Mutating a helical minibinder against a Roseibacillus transcriptional repressor

The binder covers a surface that runs from a helical face of the target, where arginines surround exposed hydrophobic side chains, across a strand and onto the neighbouring loops. The target is a transcriptional repressor from Roseibacillus, possibly just one domain of it, and the binder has 94 residues. All structures and binding effects here come from computation, not measurement.

Target sequence: MERCEHGHYVCADTILARAKEAGLRKTKALQAVVTALAEEGTPMPLNDLEKAPGVAGLCDRTTLFRLLNRLSEHGLVRRLGLHERAAYFTLAMPGGHHDYLICKDCGSVEILELACPVKELEEEVARTSGYRNLYHELEIYGVCPACHG

Starting binder: GREGLEDYAEFLEELAASLDFEQYEDDPEDAAEFLEDVAFFTGDEELRALAARVREALRGTSDEDEARAILRRAFPEMRRILDAKLERLRRRLQ

Backbone model:
Amino acid sequence: MERCEHGHYVCADTILARAKEAGLRKTKALQAVVTALAEEGTPMPLNDLEKAPGVAGLCDRTTLFRLLNRLSEHGLVRRLGLHERAAYFTLAMPGGHHDYLICKDCGSVEILELACPVKELEEEVARTSGYRNLYHELEIYGVCPACHG
Amino acid sequence: GREGLEDYAEFLEELAASLDFEQYEDDPEDAAEFLEDVAFFTGDEELRALAARVREALRGTSDEDEARAILRRAFPEMRRILDAKLERLRRRLQ
């Protein structure tokens, strides 16, 4: 997985450029939210995003989740997590590779930093199906150490 | 972990307590979008179904007063769904 010049998997400038192309107004809130998600590098719950540097005090929770929905509609943000549990949010890019570990009991979400073995499967699927520009996202569910004791 | 579930429960409680169709009375479209945004944020299937039914009902009318009536009825149902969701979370948090 490639990192941008600042060491991030998904660069804030790329997301902001795509948001502008999609017709989203470049507000201070939009810029701050995208920057915070990019700098964190792992999925964030709304409460952590609300408190993030540059975001804190800028807008209320309702404005934040409505903004995240606008970004999600354009494929720039992904909501992660089980239904009935807190949502986590992360930047998304077409063709980006993101593997996640999700606790089915508490809903916590982590990025898996492991090399993904699914690349060979994608190549086989491309060859046999004729599809181009394949990508995948892998979510692994289990019970985290805090929950299973 | 559990702190995350407590934060989520607090948010749902605040959201449910603040529901007020009167804030959207002059803009039924924004009320419909708000319902869709809540469904997106929570990932809740009942809220998604409600949002879809509301959107379909709105497609069937050009009357602004009817649109307001549709949304006015939807807000109590949204609150009921959020309250049920909060109740399930409280049982898990003890």
């Amino acid at each position: 997985m490639e990192r941008c010049e600042h060491g991030h998997y998904v660069c804030a400038d790329t997301i902001l450029a795509r948001a502008k192309e999609a017709g989203l107004r470049k507000t201070k809130a939009l810029q701050a939210v995208v920057t915070a998600l990019a700098e964190e590098g792992t999925p964030m719950p709304l409460n952590d995003l609300e408190k993030a540097p540059g975001v804190a005090g800028l807008c209320d929770r309702t404005t934040l989740f409505r903004l995240l929905n606008r970004l999600s509609e354009h494929g720039l943000v992904r909501r992660l997590g089980l239904h009935e549990r807190a949502a986590y949010f992360t930047l998304a890019m077409p063709g980006g590779h993101h593997d996640y570990l999700i606790c089915k009991d508490c809903g916590s979400v982590e990025i898996l930093e492991l090399a993904c073995p699914v690349k060979e499967l994608e190549e086989e699927v491309a060859r046999t199906s004729g599809y181009r520009n394949l990508y995948h996202e892998l979510e692994i569910y289990g019970v985290c150490p805090a929950c299973h004791g | 972990g559990r702190e995350g579930l407590e934060d989520y429960a607090e948010f749902l409680e605040e959201l449910a307590a603040s529901l007020d169709f009167e804030q959207y009375e002059d803009d039924p479209e924004d009320a419909a979008e708000f319902l869709e945004d809540v469904a997106f944020f929570t990932g809740d299937e009942e809220l998604r179904a409600l949002a879809a039914r509301v959107r379909e009902a709105l497609r069937g009318t050009s009357d602004e007063d009817e649109a307001r009536a549709i949304l006015r009825r939807a807000f109590p149902e949204m609150r009921r769904i959020l309250d049920a969701k909060l109740e399930r979370l409280r049982r898990r948090l003890q």

Initially, binder helix 1 lays Y8 against the target's R85 and A86, and F11 against L46, R61 and F65. Helix 2 also meets the target's F65, and brings D37 up to its R66 and R70. Every mutation below is in the binder, and each variant is built on the current lead, beginning with the starting design.

Scoring Y8F with F41H suggests much poorer binding. The variant cannot be placed reliably on the target, so only the old contacts are informative. Binder Y8, which loses its hydroxyl, lay against the target's R85 and A86, while F41 sat among the target's L46, F65 and F89. A polar histidine plausibly suits that greasy patch badly, though either mutation could be responsible.

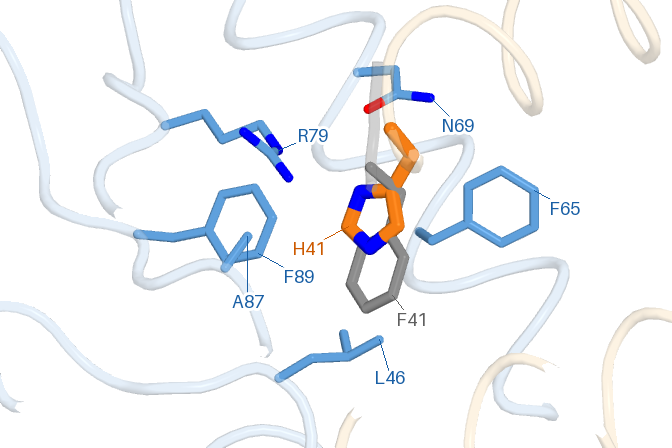
F41H near the target's L46, F65, R79 and F89, with the old side chain gray, the new one orange and target residues blue. Throughout, dashed lines are the polar contacts of just the one model drawn; a bond that most other predictions lack is treated as absent in the text.

In the D37W and R92N variant, predicted recognition of the target is far poorer, and no dependable binding arrangement emerges. Binder D37 formed salt bridges with the target's R66 and R70 and a hydrogen bond with N69. Tryptophan cannot supply that charge, and removing the binder's R92 from beside the like-charged target R85 evidently does not compensate.

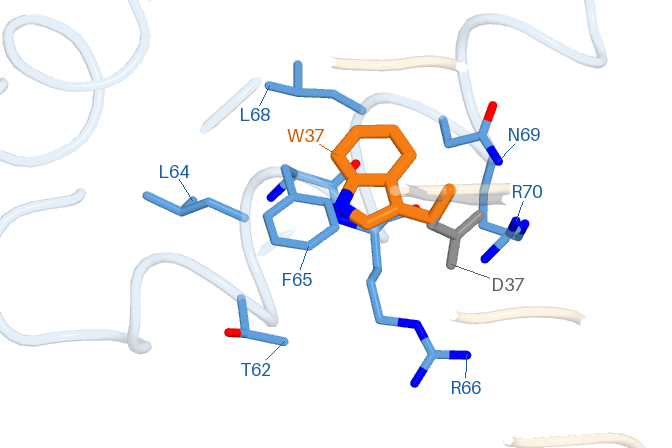
D37W, with the variant laid onto the earlier design's pose, near the target's F65, R66, N69 and R70.

The binder bearing Y8K and D37N is predicted to fall far short of the current lead, and its position is uncertain. Asparagine keeps the size of binder D37 but not its charge, while lysine replaces a ring with a positive charge where Y8 met the target's R85. Both look unfavorable beside arginines.

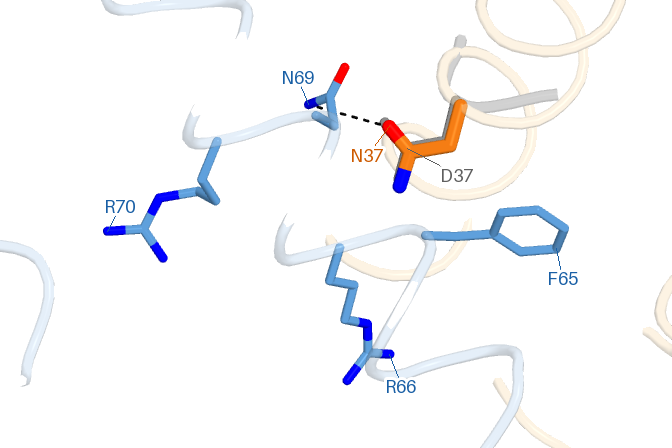
D37N beside the target's F65, R66, N69 and R70.

With D7L and Y8Q, the variant is expected to bind much less strongly, again without a trustworthy model of the complex. Leucine cannot make the side-chain hydrogen bond that binder D7 offered the target's N47, and glutamine lacks the flat face that Y8 presented to the target's loop.

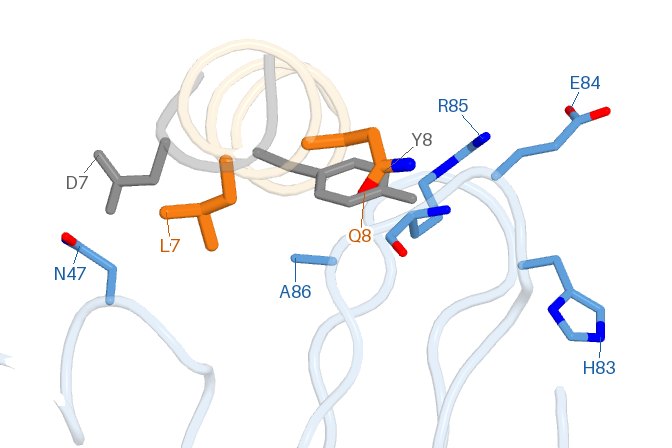
Y8Q and D7L near the target's N47, E84, R85 and A86.

Carrying D7N and D30E, the binder is predicted to attach less firmly. Binder D7 bonded to the target's N47, and D30 in helix 2 paired with the target's R66. Both swaps are conservative, and with no reliable placement the cause remains unclear.

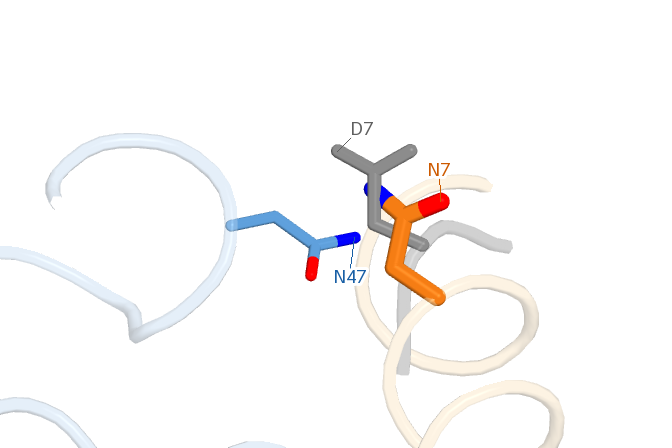
D7N next to the target's N47.

Scoring D37S with R48N points to much weaker binding, with no convincing docked structure. Binder R48, in helix 3, only grazed the target's H83. The likelier cause is position 37, where a short, neutral serine cannot form salt bridges with the target's R66 and R70.

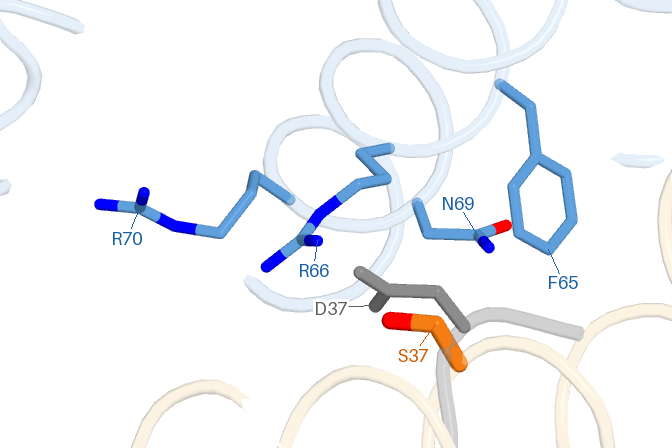
D37S facing the target's F65, R66, N69 and R70.

In the T42R and L89D variant, modelled recognition is essentially intact. At the end of binder helix 2, T42 made a backbone hydrogen bond to the target's R79; arginine instead leans on the target's E84 and bonds to its backbone. Binder Y8 picks up a bond to that R79, while position 89 loses its faint touch on E84. The gains and losses may simply cancel, and the starting design remains the lead.

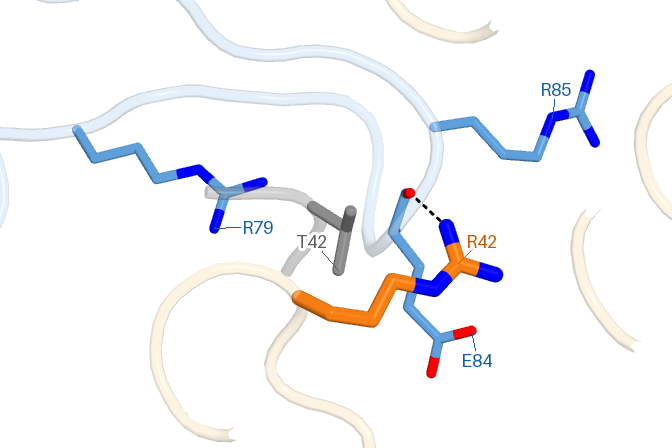
T42R near the target's R79, E84 and R85.

The binder bearing E3K and L15A outperforms the current lead in the prediction. Binder E3 had no lasting partner, but lysine forms a salt bridge with the target's D48. Further along helix 1, alanine gives up L15's contact with the target's F65, and binder E10 gains a hydrogen bond to the target's N47. The new charge pair is a plausible contributor, though it is not tested alone. Both mutations are carried forward.

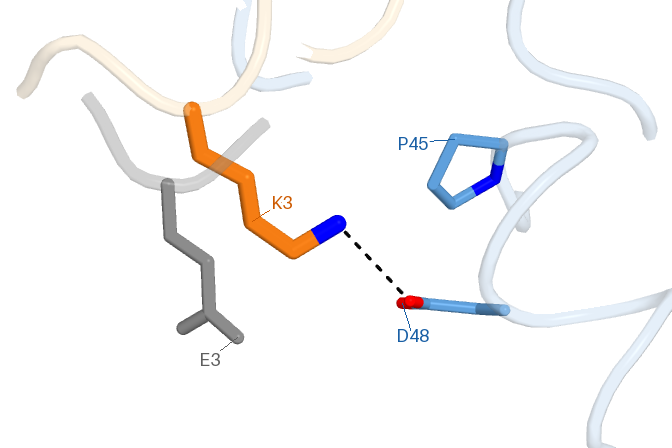
E3K beside the target's P45 and D48.

With G4V and F41V, the variant is expected to bind far more strongly. Binder G4 made a backbone hydrogen bond with the target's A86, whereas valine adds a small hydrophobic side chain against C106 and S108. Binder V41 no longer reaches the target's L46 but keeps F65, F89 and the backbone bond to R79. Binder Y8 also gains contact with the target's A87. Perhaps the smaller residue at 41 lets the helices seat better, but the credit belongs to the pair. This becomes the current lead.

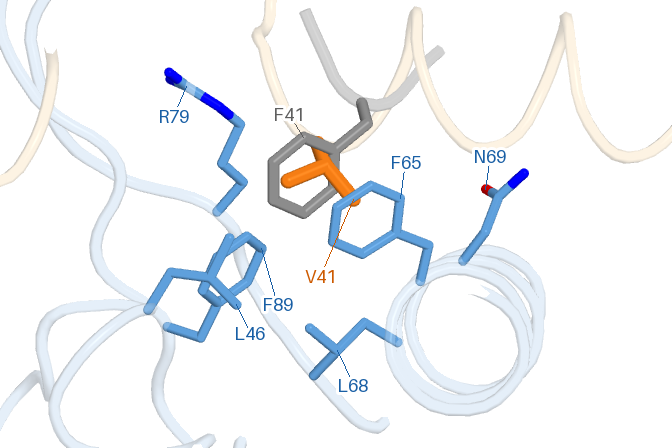
F41V among the target's L46, F65, R79 and F89.

Carrying Y8R and E10A, the binder should attach much less firmly, according to the prediction. Binder Y8 spanned the target's loop from E84 to A87; arginine loses A87 and puts a positive charge beside the target's R85. Binder V4 and L5 lose contacts too. Position 10 only brushes the target's N47 either way, so the tyrosine is probably the more important loss.

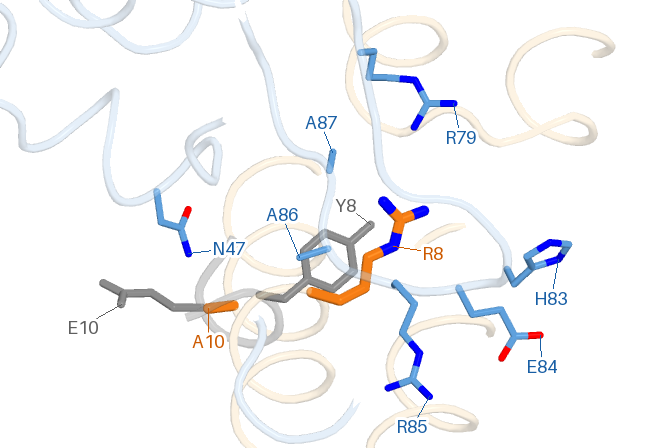
Y8R and E10A near the target's N47 and its loop from H83 to A87.

Scoring F40W with T42E suggests much poorer binding. Binder W40 meets the same target residues as F40 (L68, N69, S72, R79 and F89) and adds a backbone bond to R79, while E42 keeps the one T42 had. These local contacts do not explain the drop. Binder V4 and L5 do lose some of their partners, so extra bulk or charge may be shifting the whole binder.

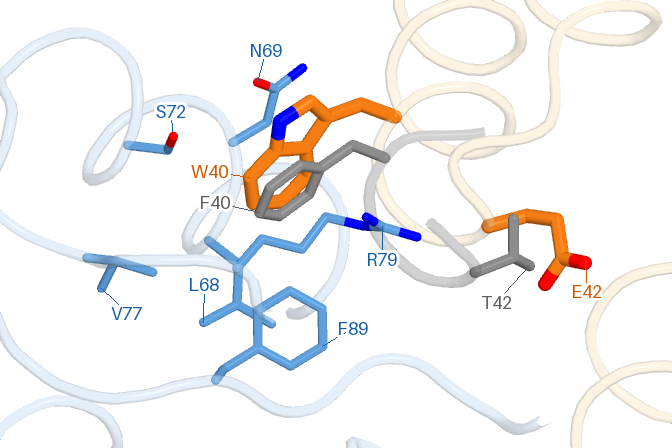
F40W and T42E near the target's L68, N69, S72, R79 and F89.

In the E36Y and T42Y variant, predicted recognition is poorer. Binder position 36 stays marginal to the target's N69, and Y42 trades the backbone bond to the target's R79 for contact with F65. T42R lost that bond without a net cost, so the more telling change may be binder V4 leaving the target's C106 and S108.

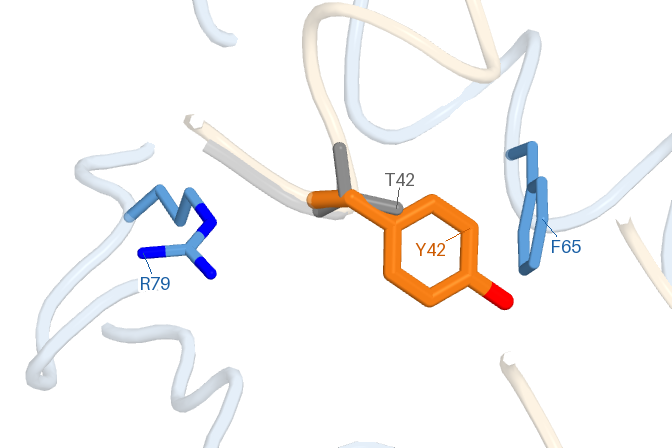
T42Y near the target's F65 and R79.

The binder bearing V4W and E14R is predicted to underperform the current lead. Binder W4 spreads over the target's L82, R85, A86 and D105 to G107, but binder L5 loses the target's C106. Binder R14 swaps E14's salt bridge with the target's R61 for one with E50, and now sits near the positive K51 and R61. Repulsion there, or crowding by tryptophan, could outweigh the added contact.

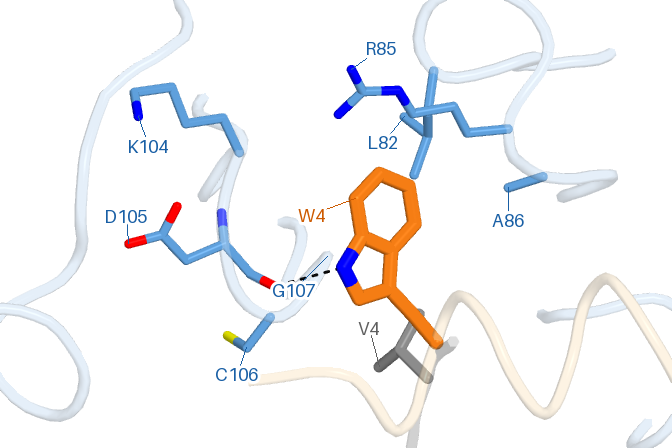
V4W among the target's L82, R85, A86, D105, C106 and G107.

With D30E and E33Y, the variant is expected to bind about as strongly as the current lead. Binder E30 keeps the salt bridge to the target's R66, though not the backbone bond. Binder Y33 replaces a salt bridge to the target's R70 with nonpolar contact along R66 and R70, apparently a fair exchange. Neither mutation is kept.

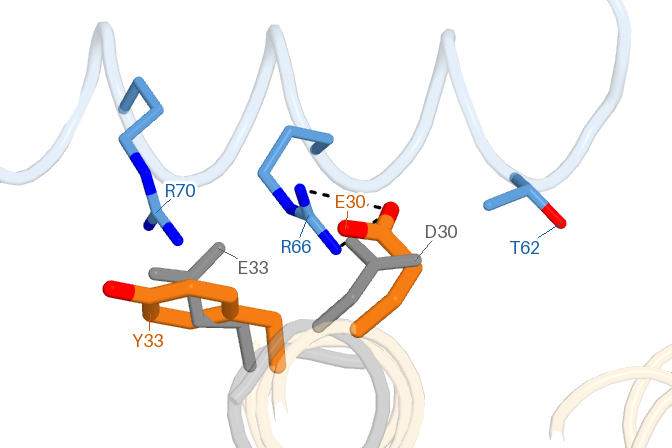
E33Y and D30E facing the target's T62, R66 and R70.

Carrying D37W and D44S, the binder is predicted to attach far less firmly. Binder W37 rests against the target's T62, F65 and R66, but the salt bridges to R66 and R70 and the bond to N69 are gone. In the binder's loop, S44 gives up D44's contact with the target's H83 while removing a like charge near E84. The result fits the earlier hints that position 37 needs its negative charge.

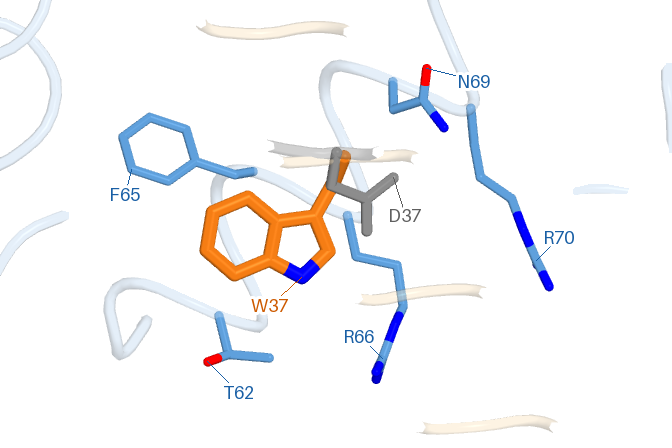
D37W against the target's T62, F65, R66, N69 and R70.

Scoring F11I with G43K indicates much weaker binding, and the complex cannot be modelled with confidence. Binder F11 covered the target's L46 and F65, which the shorter, branched isoleucine may do poorly. Binder G43 lay just within reach of the target's R79 and H83, where lysine adds bulk and a potentially repulsive charge.

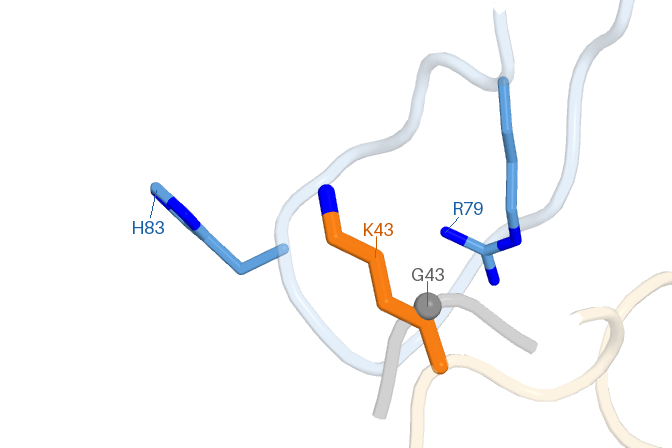
G43K near the target's R79 and H83.

In the F34W and E36L variant, modelled recognition is far poorer. Binder W34 keeps F34's contact with the target's T62 and adds F65, while L36 remains at the fringe of N69. However, binder Y24 loses its hydrogen bond to the target's T62, and V4 slips off C106. The larger ring may disturb the fit, although both variants that replace binder E36 fare worse, so that acid could matter too.

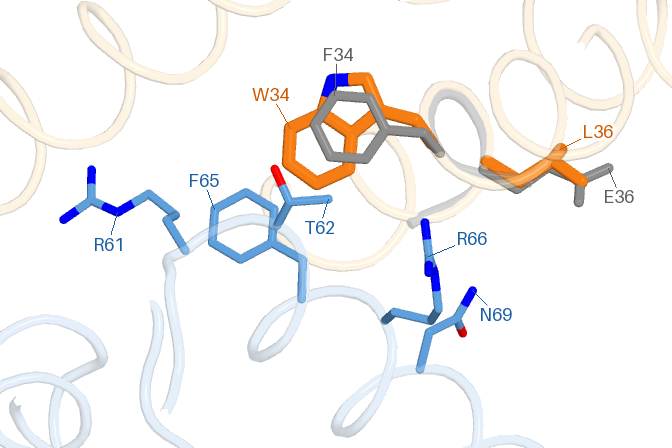
F34W and E36L near the target's T62, F65, R66 and N69.

The binder bearing E33Q and V38I is predicted to perform much like the current lead. Binder Q33 turns the salt bridge with the target's R70 into a hydrogen bond and also touches R66. Binder I38 meets the target's F65 just as valine did. Both seem tolerated, and the lead is unchanged.

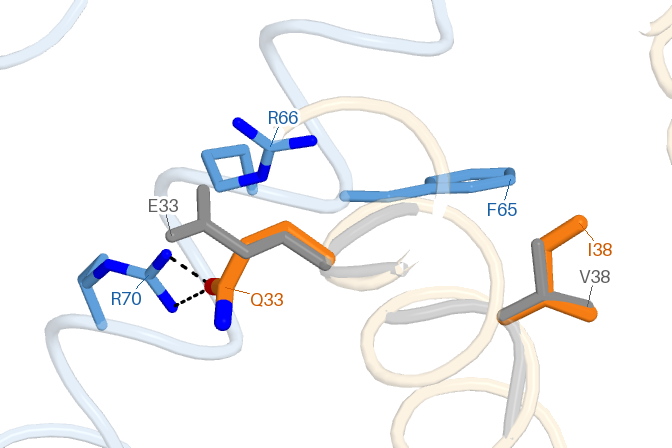
E33Q and V38I beside the target's F65, R66 and R70.

The best design overall carries E3K, G4V, L15A and F41V, and is predicted to bind far better than the start, with a confidently modelled interface.

Final binder: GRKVLEDYAEFLEEAAASLDFEQYEDDPEDAAEFLEDVAFVTGDEELRALAARVREALRGTSDEDEARAILRRAFPEMRRILDAKLERLRRRLQ

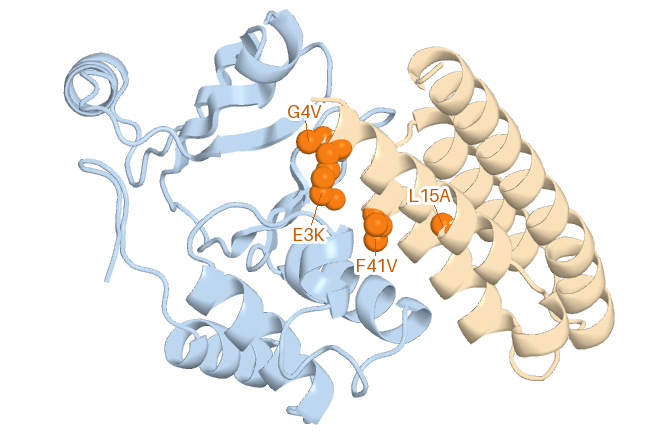
The whole final complex, with the target pale blue, the binder pale orange and the side chains that differ from the start as orange spheres.

Bearing in mind that every mutation was tested in a pair, the predictions favor a hydrophobic core of moderate size around the target's L46, F65 and F89, supplied by binder F11, V38, F40 and V41, with F34 alongside on the target's T62. Isoleucine also fits at 38. Along helix 1, they favor valine at 4 against the target's C106 and S108, and tyrosine at 8 across its E84 to A87 loop. Binder K3 and A15 arrived with an improvement, but neither makes a steady contact in the final model.

The target's arginines are best met with acids, above all binder D37 between R66 and R70, supported by D30 at R66 and E14 at R61. Position 30 can accept glutamate, and position 33 tolerates neutral residues. The predictions argue against neutralizing D37, replacing Y8, or placing positive charges beside the target's arginines. They also discourage adding bulk merely to gain contacts, since every variant with a new tryptophan, whether at binder position 4, 34, 37 or 40, is predicted to bind worse.